Designing a small helical binder for a chemoreceptor zinc-binding domain

A helical surface rich in charged and amide side chains poses a chemical problem: these groups are already well served by water, and a binder must repay the cost of displacing it. The target here, a chemoreceptor zinc-binding domain-containing protein from a Paracoccaceae bacterium, presents such a surface, interspersed with small and nonpolar residues. The binder is a 64-residue miniprotein that meets it mainly through its second and third helices.

Target sequence: MEQFDRQDLDVQIQQALGTHGALKHKLRDAVENGRLPRPAHAIATDCACKFGKWLHHLKSDQSVARSPHYRAVVNAHSGFHRAAGRVARLVEDGRPDRAAEMLNELGYRQASDVLMAEMQAWRRSI

Starting binder: SRRATRRRAERLLRAAAARIGGRDARIMRPQFRILLNSLVASRVDGRRATRYVAEFLEQLLEVL

Computed backbone of the complex, before any changes:
């Protein structure tokens, strides 16, 4: 039996695309309102989210762990959480105007776009 | 069957949207539709559909 099901893999990536969009939306709301739904350190920690935990479990399957798509998504997901955490820290520190500027800066936008692109590329490879 | 899968998935996603509520549910509506279409196209059985929607809801509640 395979350690993962192709259908489960595709559904999990689709769910992650949805939760990625939700996090971006919620972070923008937090910047506008000056209030975080969770501490900034939790937002910054990729392994605290369910998708991050799921990615970690897949590492035990060598056929998945060797995939350049899997590795690209792992890296991009960690990078996005770090970028989101920096924005969230500014909100937590009472600097929502700076957080709003950071949301529009290349570093944050690139982290988000790369993760989205790598997740879609992984779906296409399945 | 596809129709039974669609009806079950629609009920589950509507219930999830109701729990999220308000503006958040409205913004997430396109993502709910994408998941629904995927579940219907894959013809997943009702137990799998329930599990997938429950997992998605848990992830969204963690974030939202």
């Amino acid at each position: 039996m395979e350690q993962f099901d192709r259908q489960d893999l595709d559904v999990q990536i689709q769910q992650a695309l949805g939760t990625h969009g939700a996090l971006k939306h919620k972070l923008r709301d937090a910047v506008e309102n000056g209030r975080l739904p969770r501490p900034a350190h939790a937002i910054a920690t990729d392994c605290a989210c369910k998708f991050g935990k799921w990615l970690h479990h897949l590492k035990s399957d060598q056929s998945v762990a060797r995939s350049p798509h899997y590795r690209a998504v792992v890296n991009a997901h960690s990078g996005f959480h770090r970028a989101a955490g920096r924005v969230a820290r500014l909100v937590e520190d009472g600097r929502p105007d700076r957080a709003a500027e950071m949301l529009n800066e290349l570093g944050y936008r690139q982290a988000s776009d790369v993760l989205m692109a790598e997740m879609q590329a992984w779906r296409r490879s399945i | 069957s596809r129709r039974a899968t669609r009806r079950r998935a629609e009920r589950l996603l509507r219930a999830a949207a109701a729990r999220i509520g308000g503006r958040d549910a409205r913004i997430m509506r396109p993502q709910f539709r994408i998941l629904l279409n995927s579940l219907v196209a894959s013809r997943v059985d009702g137990r799998r559909a329930t599990r997938y929607v429950a997992e998605f809801l848990e992830q969204l509640l963690e974030v939202l």

All structures and binding outcomes below are computed predictions, and none has been measured. Each step makes one or more substitutions in the parent sequence, meaning the best binder so far, and is judged against it.

1. Is the Asp24Lys, Arg48His variant better than, worse than or the same as the parent sequence at binding the target? Prediction: Much worse. In the parent, binder Asp24 forms a salt bridge with target Lys26, while binder Arg48 pairs with target Asp5 and Asp8 and hydrogen-bonds to Gln7. The variant cannot be placed reliably on the target. Lysine would face a like charge, and histidine is shorter than arginine and mostly neutral, so either could be responsible.

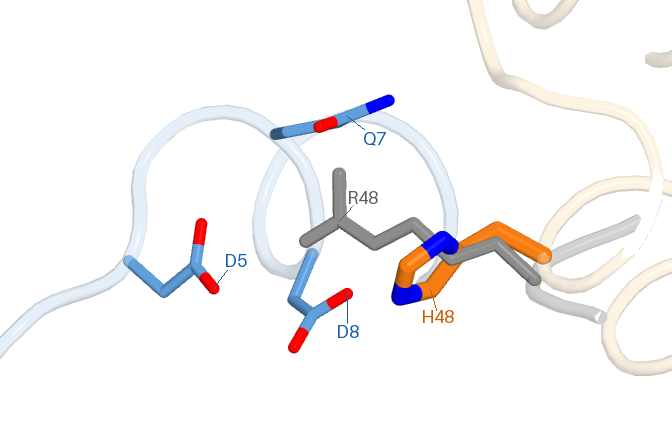
Arg48His beside target Asp5, Gln7 and Asp8, with the old side chain in gray, the new one in orange and target residues in blue. Dashes in these pictures mark polar contacts in a single prediction; the text goes by what most predictions agree on, which may be fewer bonds.

2. Would dropping Ser42Thr from the panel mean missing a better binder? Prediction: No, it binds about the same. Binder Ser42, in helix 2, only grazes target Gln7. Threonine adds a methyl group, rests against Gln7 and makes a backbone hydrogen bond with it, but these contacts bring no evident gain. The parent sequence stays.

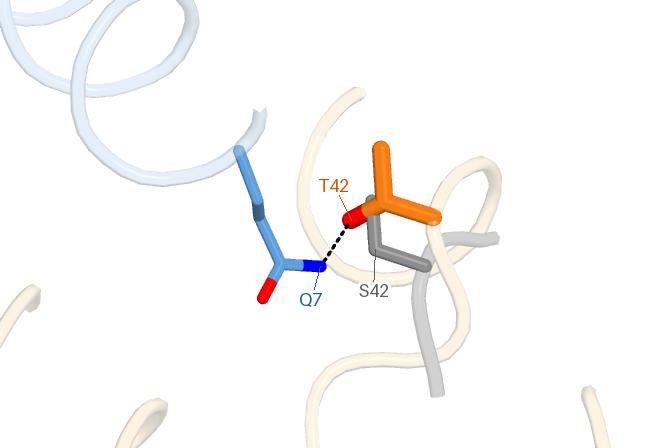
Ser42Thr beside target Gln7.

3. Is binding to the target worse or better with Leu64Asp? Prediction: Far worse. Leu64, the binder's last residue, lies against target Lys26. Although aspartate might seem a natural partner for lysine, no dependable complex emerges. Lysine's long hydrocarbon stem may be better served here by a nonpolar neighbor.

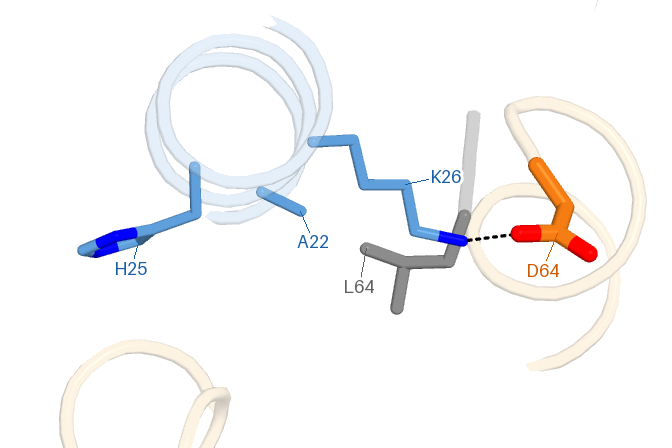
Leu64Asp near target Ala22, His25 and Lys26.

4. True or false: relative to the parent sequence, Ser42Gln would favor binding. Prediction: True, by a large margin. Where serine merely brushes target Gln7, the longer glutamine hydrogen-bonds to target Asp10. Its amide is a suitable donor for a carboxylate, and the added reach may help in this parent. Ser42Gln is carried forward.

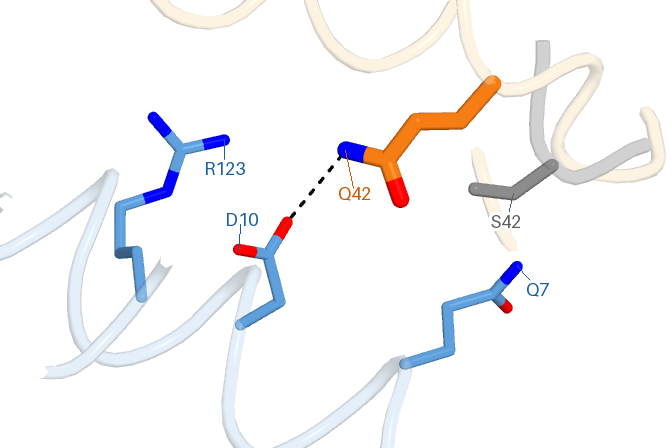
Ser42Gln near target Gln7, Asp10 and Arg123.

5. Does Leu60Phe bind better than, worse than or the same as the parent sequence? Prediction: Much worse. Binder Leu60, in helix 3, sits against target Thr19. Phenylalanine instead meets target Ala22 and makes a backbone hydrogen bond with Lys26. Some new contacts appear elsewhere, but binder Val44, Arg48 and Tyr52 all lose their hold on target Gln7. The bulky ring seems to shift the binder, at a cost to the far end of the interface.

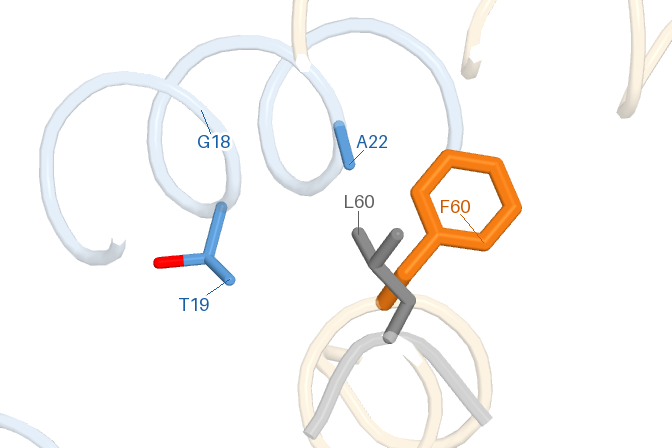
Leu60Phe near target Gly18, Thr19 and Ala22.

6. Would leaving out Phe56Met with Glu62Asn mean missing a better binder? Prediction: No, binding declines sharply. In helix 3 of the parent, Phe56 covers target Gln15, Gly18 and Thr19, while Glu62 makes a backbone hydrogen bond with target Arg38 and leans on Lys50. The variant finds no convincing position. Glycine leaves room that a flat ring may fill better than flexible methionine, but the loss of Glu62's charge could also matter.

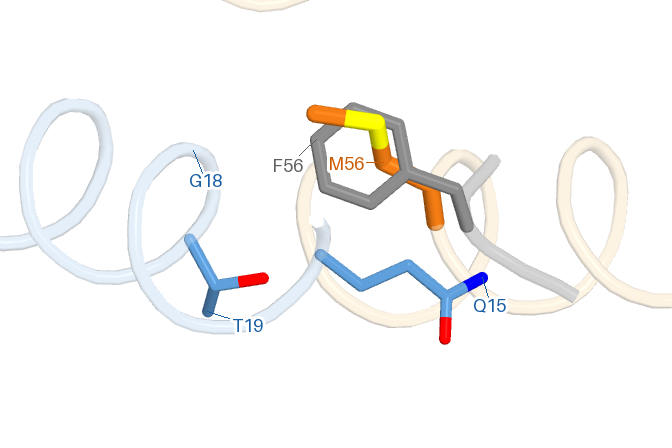
Phe56Met near target Gln15, Gly18 and Thr19.

7. Does Val44Leu make binding worse or better? Prediction: Far worse. Binder Val44, in the loop between helices 2 and 3, nestles against target Gln7. Leucine, though larger, only skims target Gln7 and Val11. Binder Ile34 gains contact with target Gln14, but binder Tyr52 loses its packing against Gln7. Compact valine probably fits this turn better.

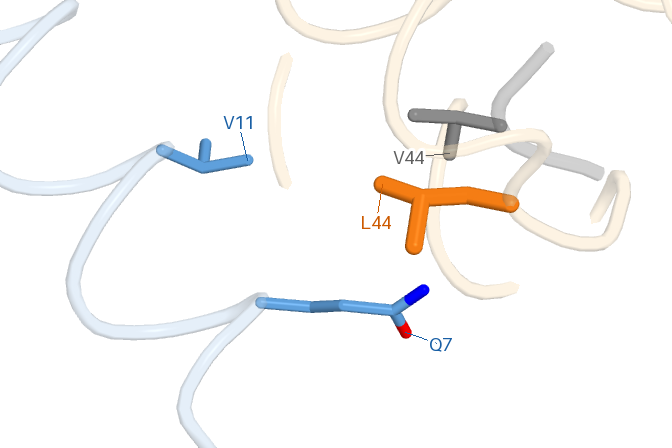
Val44Leu near target Gln7 and Val11.

8. True or false: Pro30Ser together with Arg33Ala would favor binding. Prediction: True, and strongly. Neither helix 2 position holds a lasting contact with the target, before or after. Elsewhere, binder Arg23 gains a salt bridge with target Glu32, and binder Gln42 and Glu55 gain hydrogen bonds to target Gln14 and Gln15, respectively. Proline disrupts helices and alanine favors them, so a better-seated helix is a plausible cause, though the two effects cannot be separated. Both substitutions join Gln42 in the parent sequence.

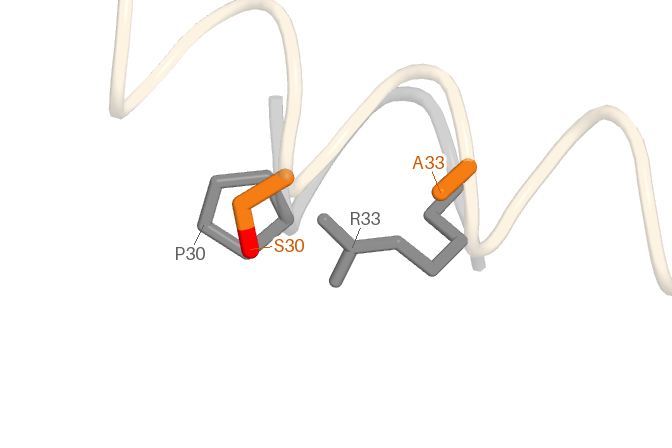
Pro30Ser and Arg33Ala, with no target residue close enough to be drawn.

9. Is the Leu39Tyr, Val63Lys variant better, worse or the same for binding? Prediction: Much worse. Binder Leu39 in helix 2 touches target Val11, and binder Val63 in helix 3 touches target Ala22 and Leu23. With both replaced, the binding arrangement becomes uncertain. Tyrosine may crowd one nonpolar patch and lysine brings charge to the other; either could explain the result.

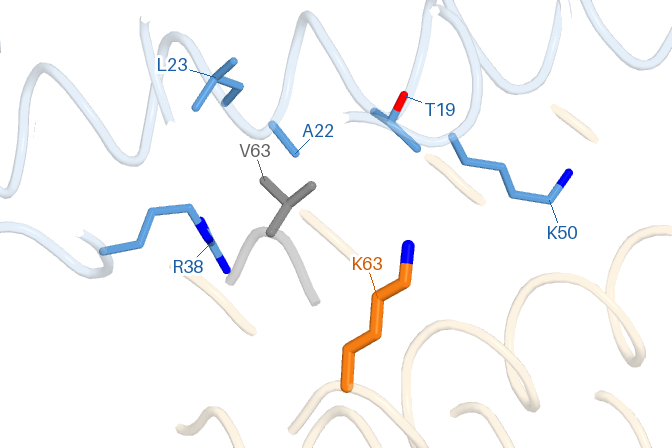
Val63Lys, laid onto the earlier design's pose, near target Thr19, Ala22, Leu23, Arg38 and Lys50.

10. Would skipping Gln42Ser mean missing a better binder? Prediction: No, it binds about the same. Binder Gln42 hydrogen-bonds to target Asp10 and Gln14, whereas serine keeps no regular contact. Given step 4, the contacts alone do not explain this. Perhaps the substitutions from step 8 make glutamine's help redundant. The parent sequence keeps Gln42.

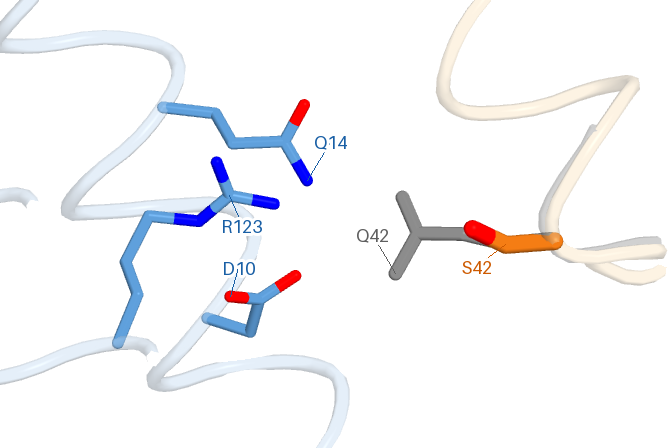
Gln42Ser near target Asp10, Gln14 and Arg123.

11. Is binding worse or better with Arg23Ser and Gln31Glu? Prediction: Neither; it is essentially unchanged. In helix 2, Arg23 forms salt bridges with target Asp29 and Glu32, while serine retains just a hydrogen bond to Asp29. Binder Glu31 lies against target Gly18, as glutamine does, and binder Asp24 and Leu64 gain packing on target Lys26. Salt bridges at this edge may be worth little against competing water, or the new contacts may compensate. The pair is not adopted.

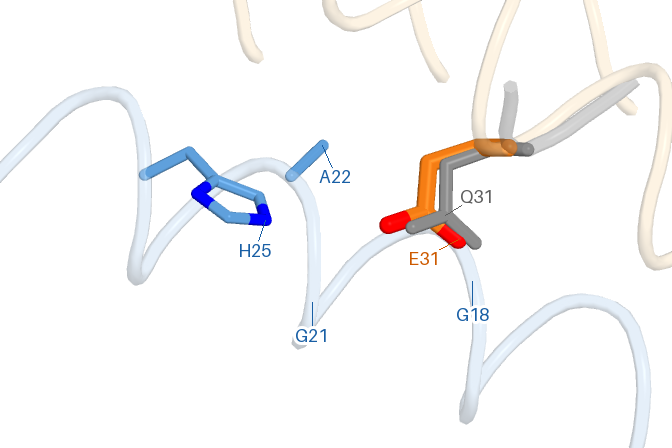
Gln31Glu near target Gly18, Gly21, Ala22 and His25.

12. True or false: Arg51Leu would favor binding. Prediction: False; binding is largely unaffected. Binder Arg51, in helix 3, forms a salt bridge with target Asp8 in the starting design but hardly reaches it in the current parent. Leucine makes no persistent contact, so little appears to be lost. Binder Asp24 gains packing on target Lys26 and binder Glu55 a hydrogen bond to target Gln12, but the parent sequence stands.

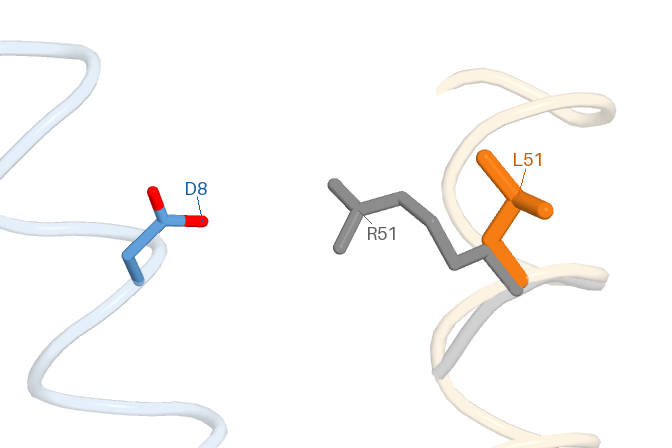
Arg51Leu beside target Asp8.

13. Does Glu62Asp bind better than, worse than or the same as the parent sequence? Prediction: About the same. The shorter side chain keeps the negative charge, and the backbone hydrogen bond with target Arg38 persists, which probably explains the tolerance. Glu62 is retained.

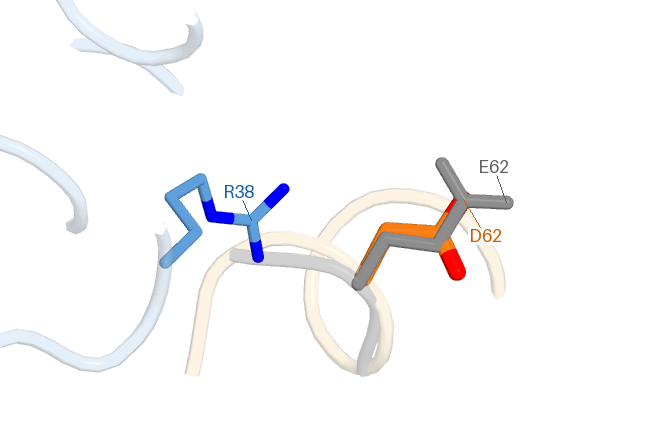
Glu62Asp beside target Arg38.

14. Would dropping Phe56Arg with Glu62Tyr mean missing a better binder? Prediction: No, binding falls steeply. The parent's Phe56 lies across target Gln15, Gly18 and Thr19, and its Glu62 is hydrogen-bonded to target Arg38, but the variant yields no trustworthy complex. Burying arginine in the ring's place is likely to be costly. As in step 6, however, the acid at position 62 is also gone, so Phe56 is not tested alone.

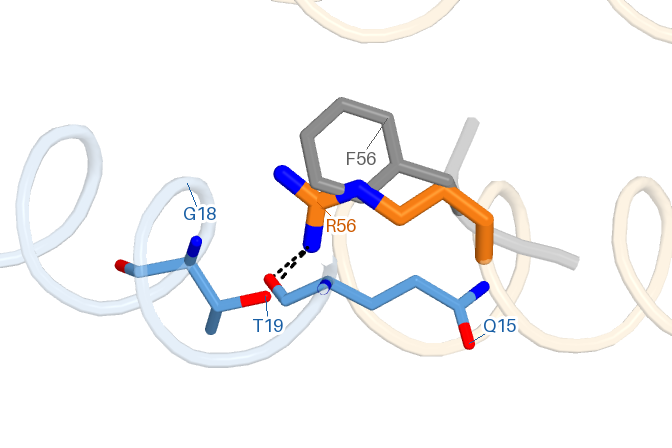
Phe56Arg near target Gln15, Gly18 and Thr19.

15. Is binding worse or better with Leu35Phe? Prediction: Neither; it stays about level. Binder Leu35, in helix 2, contacts target Gln14, and phenylalanine spreads across Val11, Gln14 and Gln15. Binder Leu64 gains contact with target Lys26, but binder Leu39 loses target Val11. The ring seems to take over a neighbor's role more than add to it, and Leu35 stays.

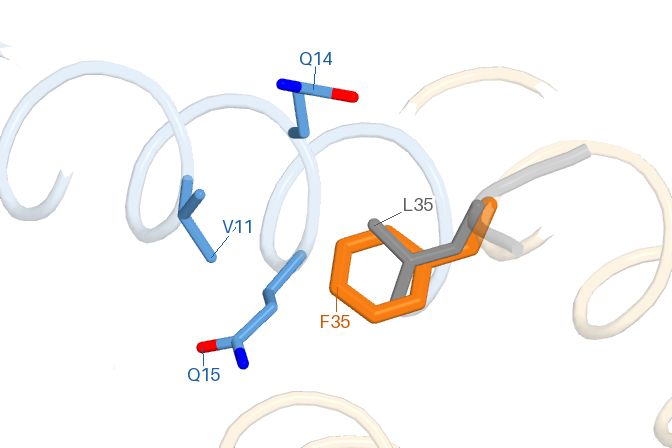
Leu35Phe near target Val11, Gln14 and Gln15.

16. True or false: Val63Ile would favor binding. Prediction: False; binding is much the same. Isoleucine preserves valine's contacts with target Ala22 and Leu23 and also reaches Thr19. The patch apparently accepts either branched nonpolar side chain without rewarding the extra carbon. The parent sequence is unchanged.

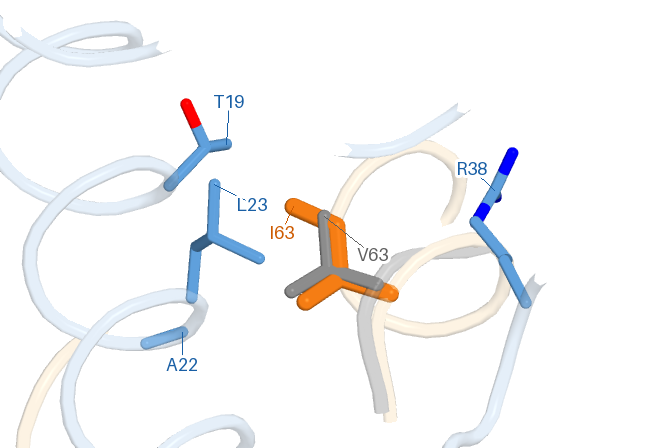
Val63Ile near target Thr19, Ala22, Leu23 and Arg38.

The best design overall carries Pro30Ser, Arg33Ala and Ser42Gln. It is predicted to bind far better than the starting design, with a confidently modelled interface.

Final binder: SRRATRRRAERLLRAAAARIGGRDARIMRSQFAILLNSLVAQRVDGRRATRYVAEFLEQLLEVL

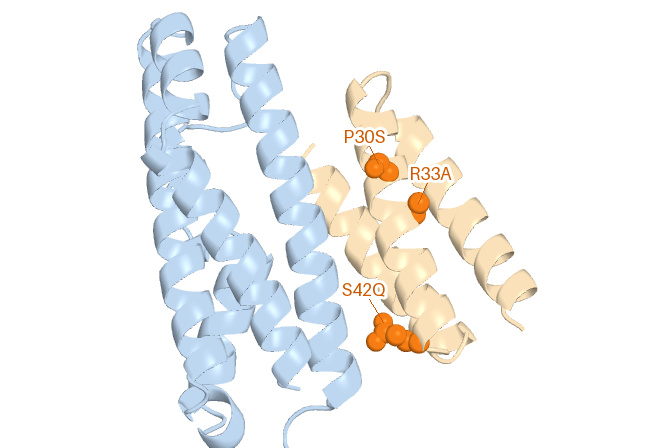
The whole final complex, with the target in pale blue, the binder in pale orange and side chains that differ from the start as orange spheres.

For this target, the predictions favor a close-fitting nonpolar strip with polar partners around it. Single substitutions point most clearly to binder Val44 against target Gln7, Leu60 against target Thr19 and Leu64 near target Ala22 and Lys26. Larger side chains at the first two and an acid at the third are disfavored. Position 35 accepts leucine or phenylalanine, and position 63 valine or isoleucine.

Paired substitutions suggest, less firmly, keeping binder Phe56 over target Gly18, Leu39 on target Val11, an acid at position 62, and the charge pairs of binder Asp24 with target Lys26 and binder Arg48 with target Asp5. They also argue against lysine at position 63. Binder Tyr52 and Gln59 contact the target in both the starting and final models but are untested, while Arg23 and Arg51 appear replaceable.

Finally, the predictions favor Ser30 with Ala33 over proline with arginine in helix 2, although neither position holds a steady contact with the target. Glutamine at position 42, reaching target Asp10, is favored before that pair is present and appears optional afterward.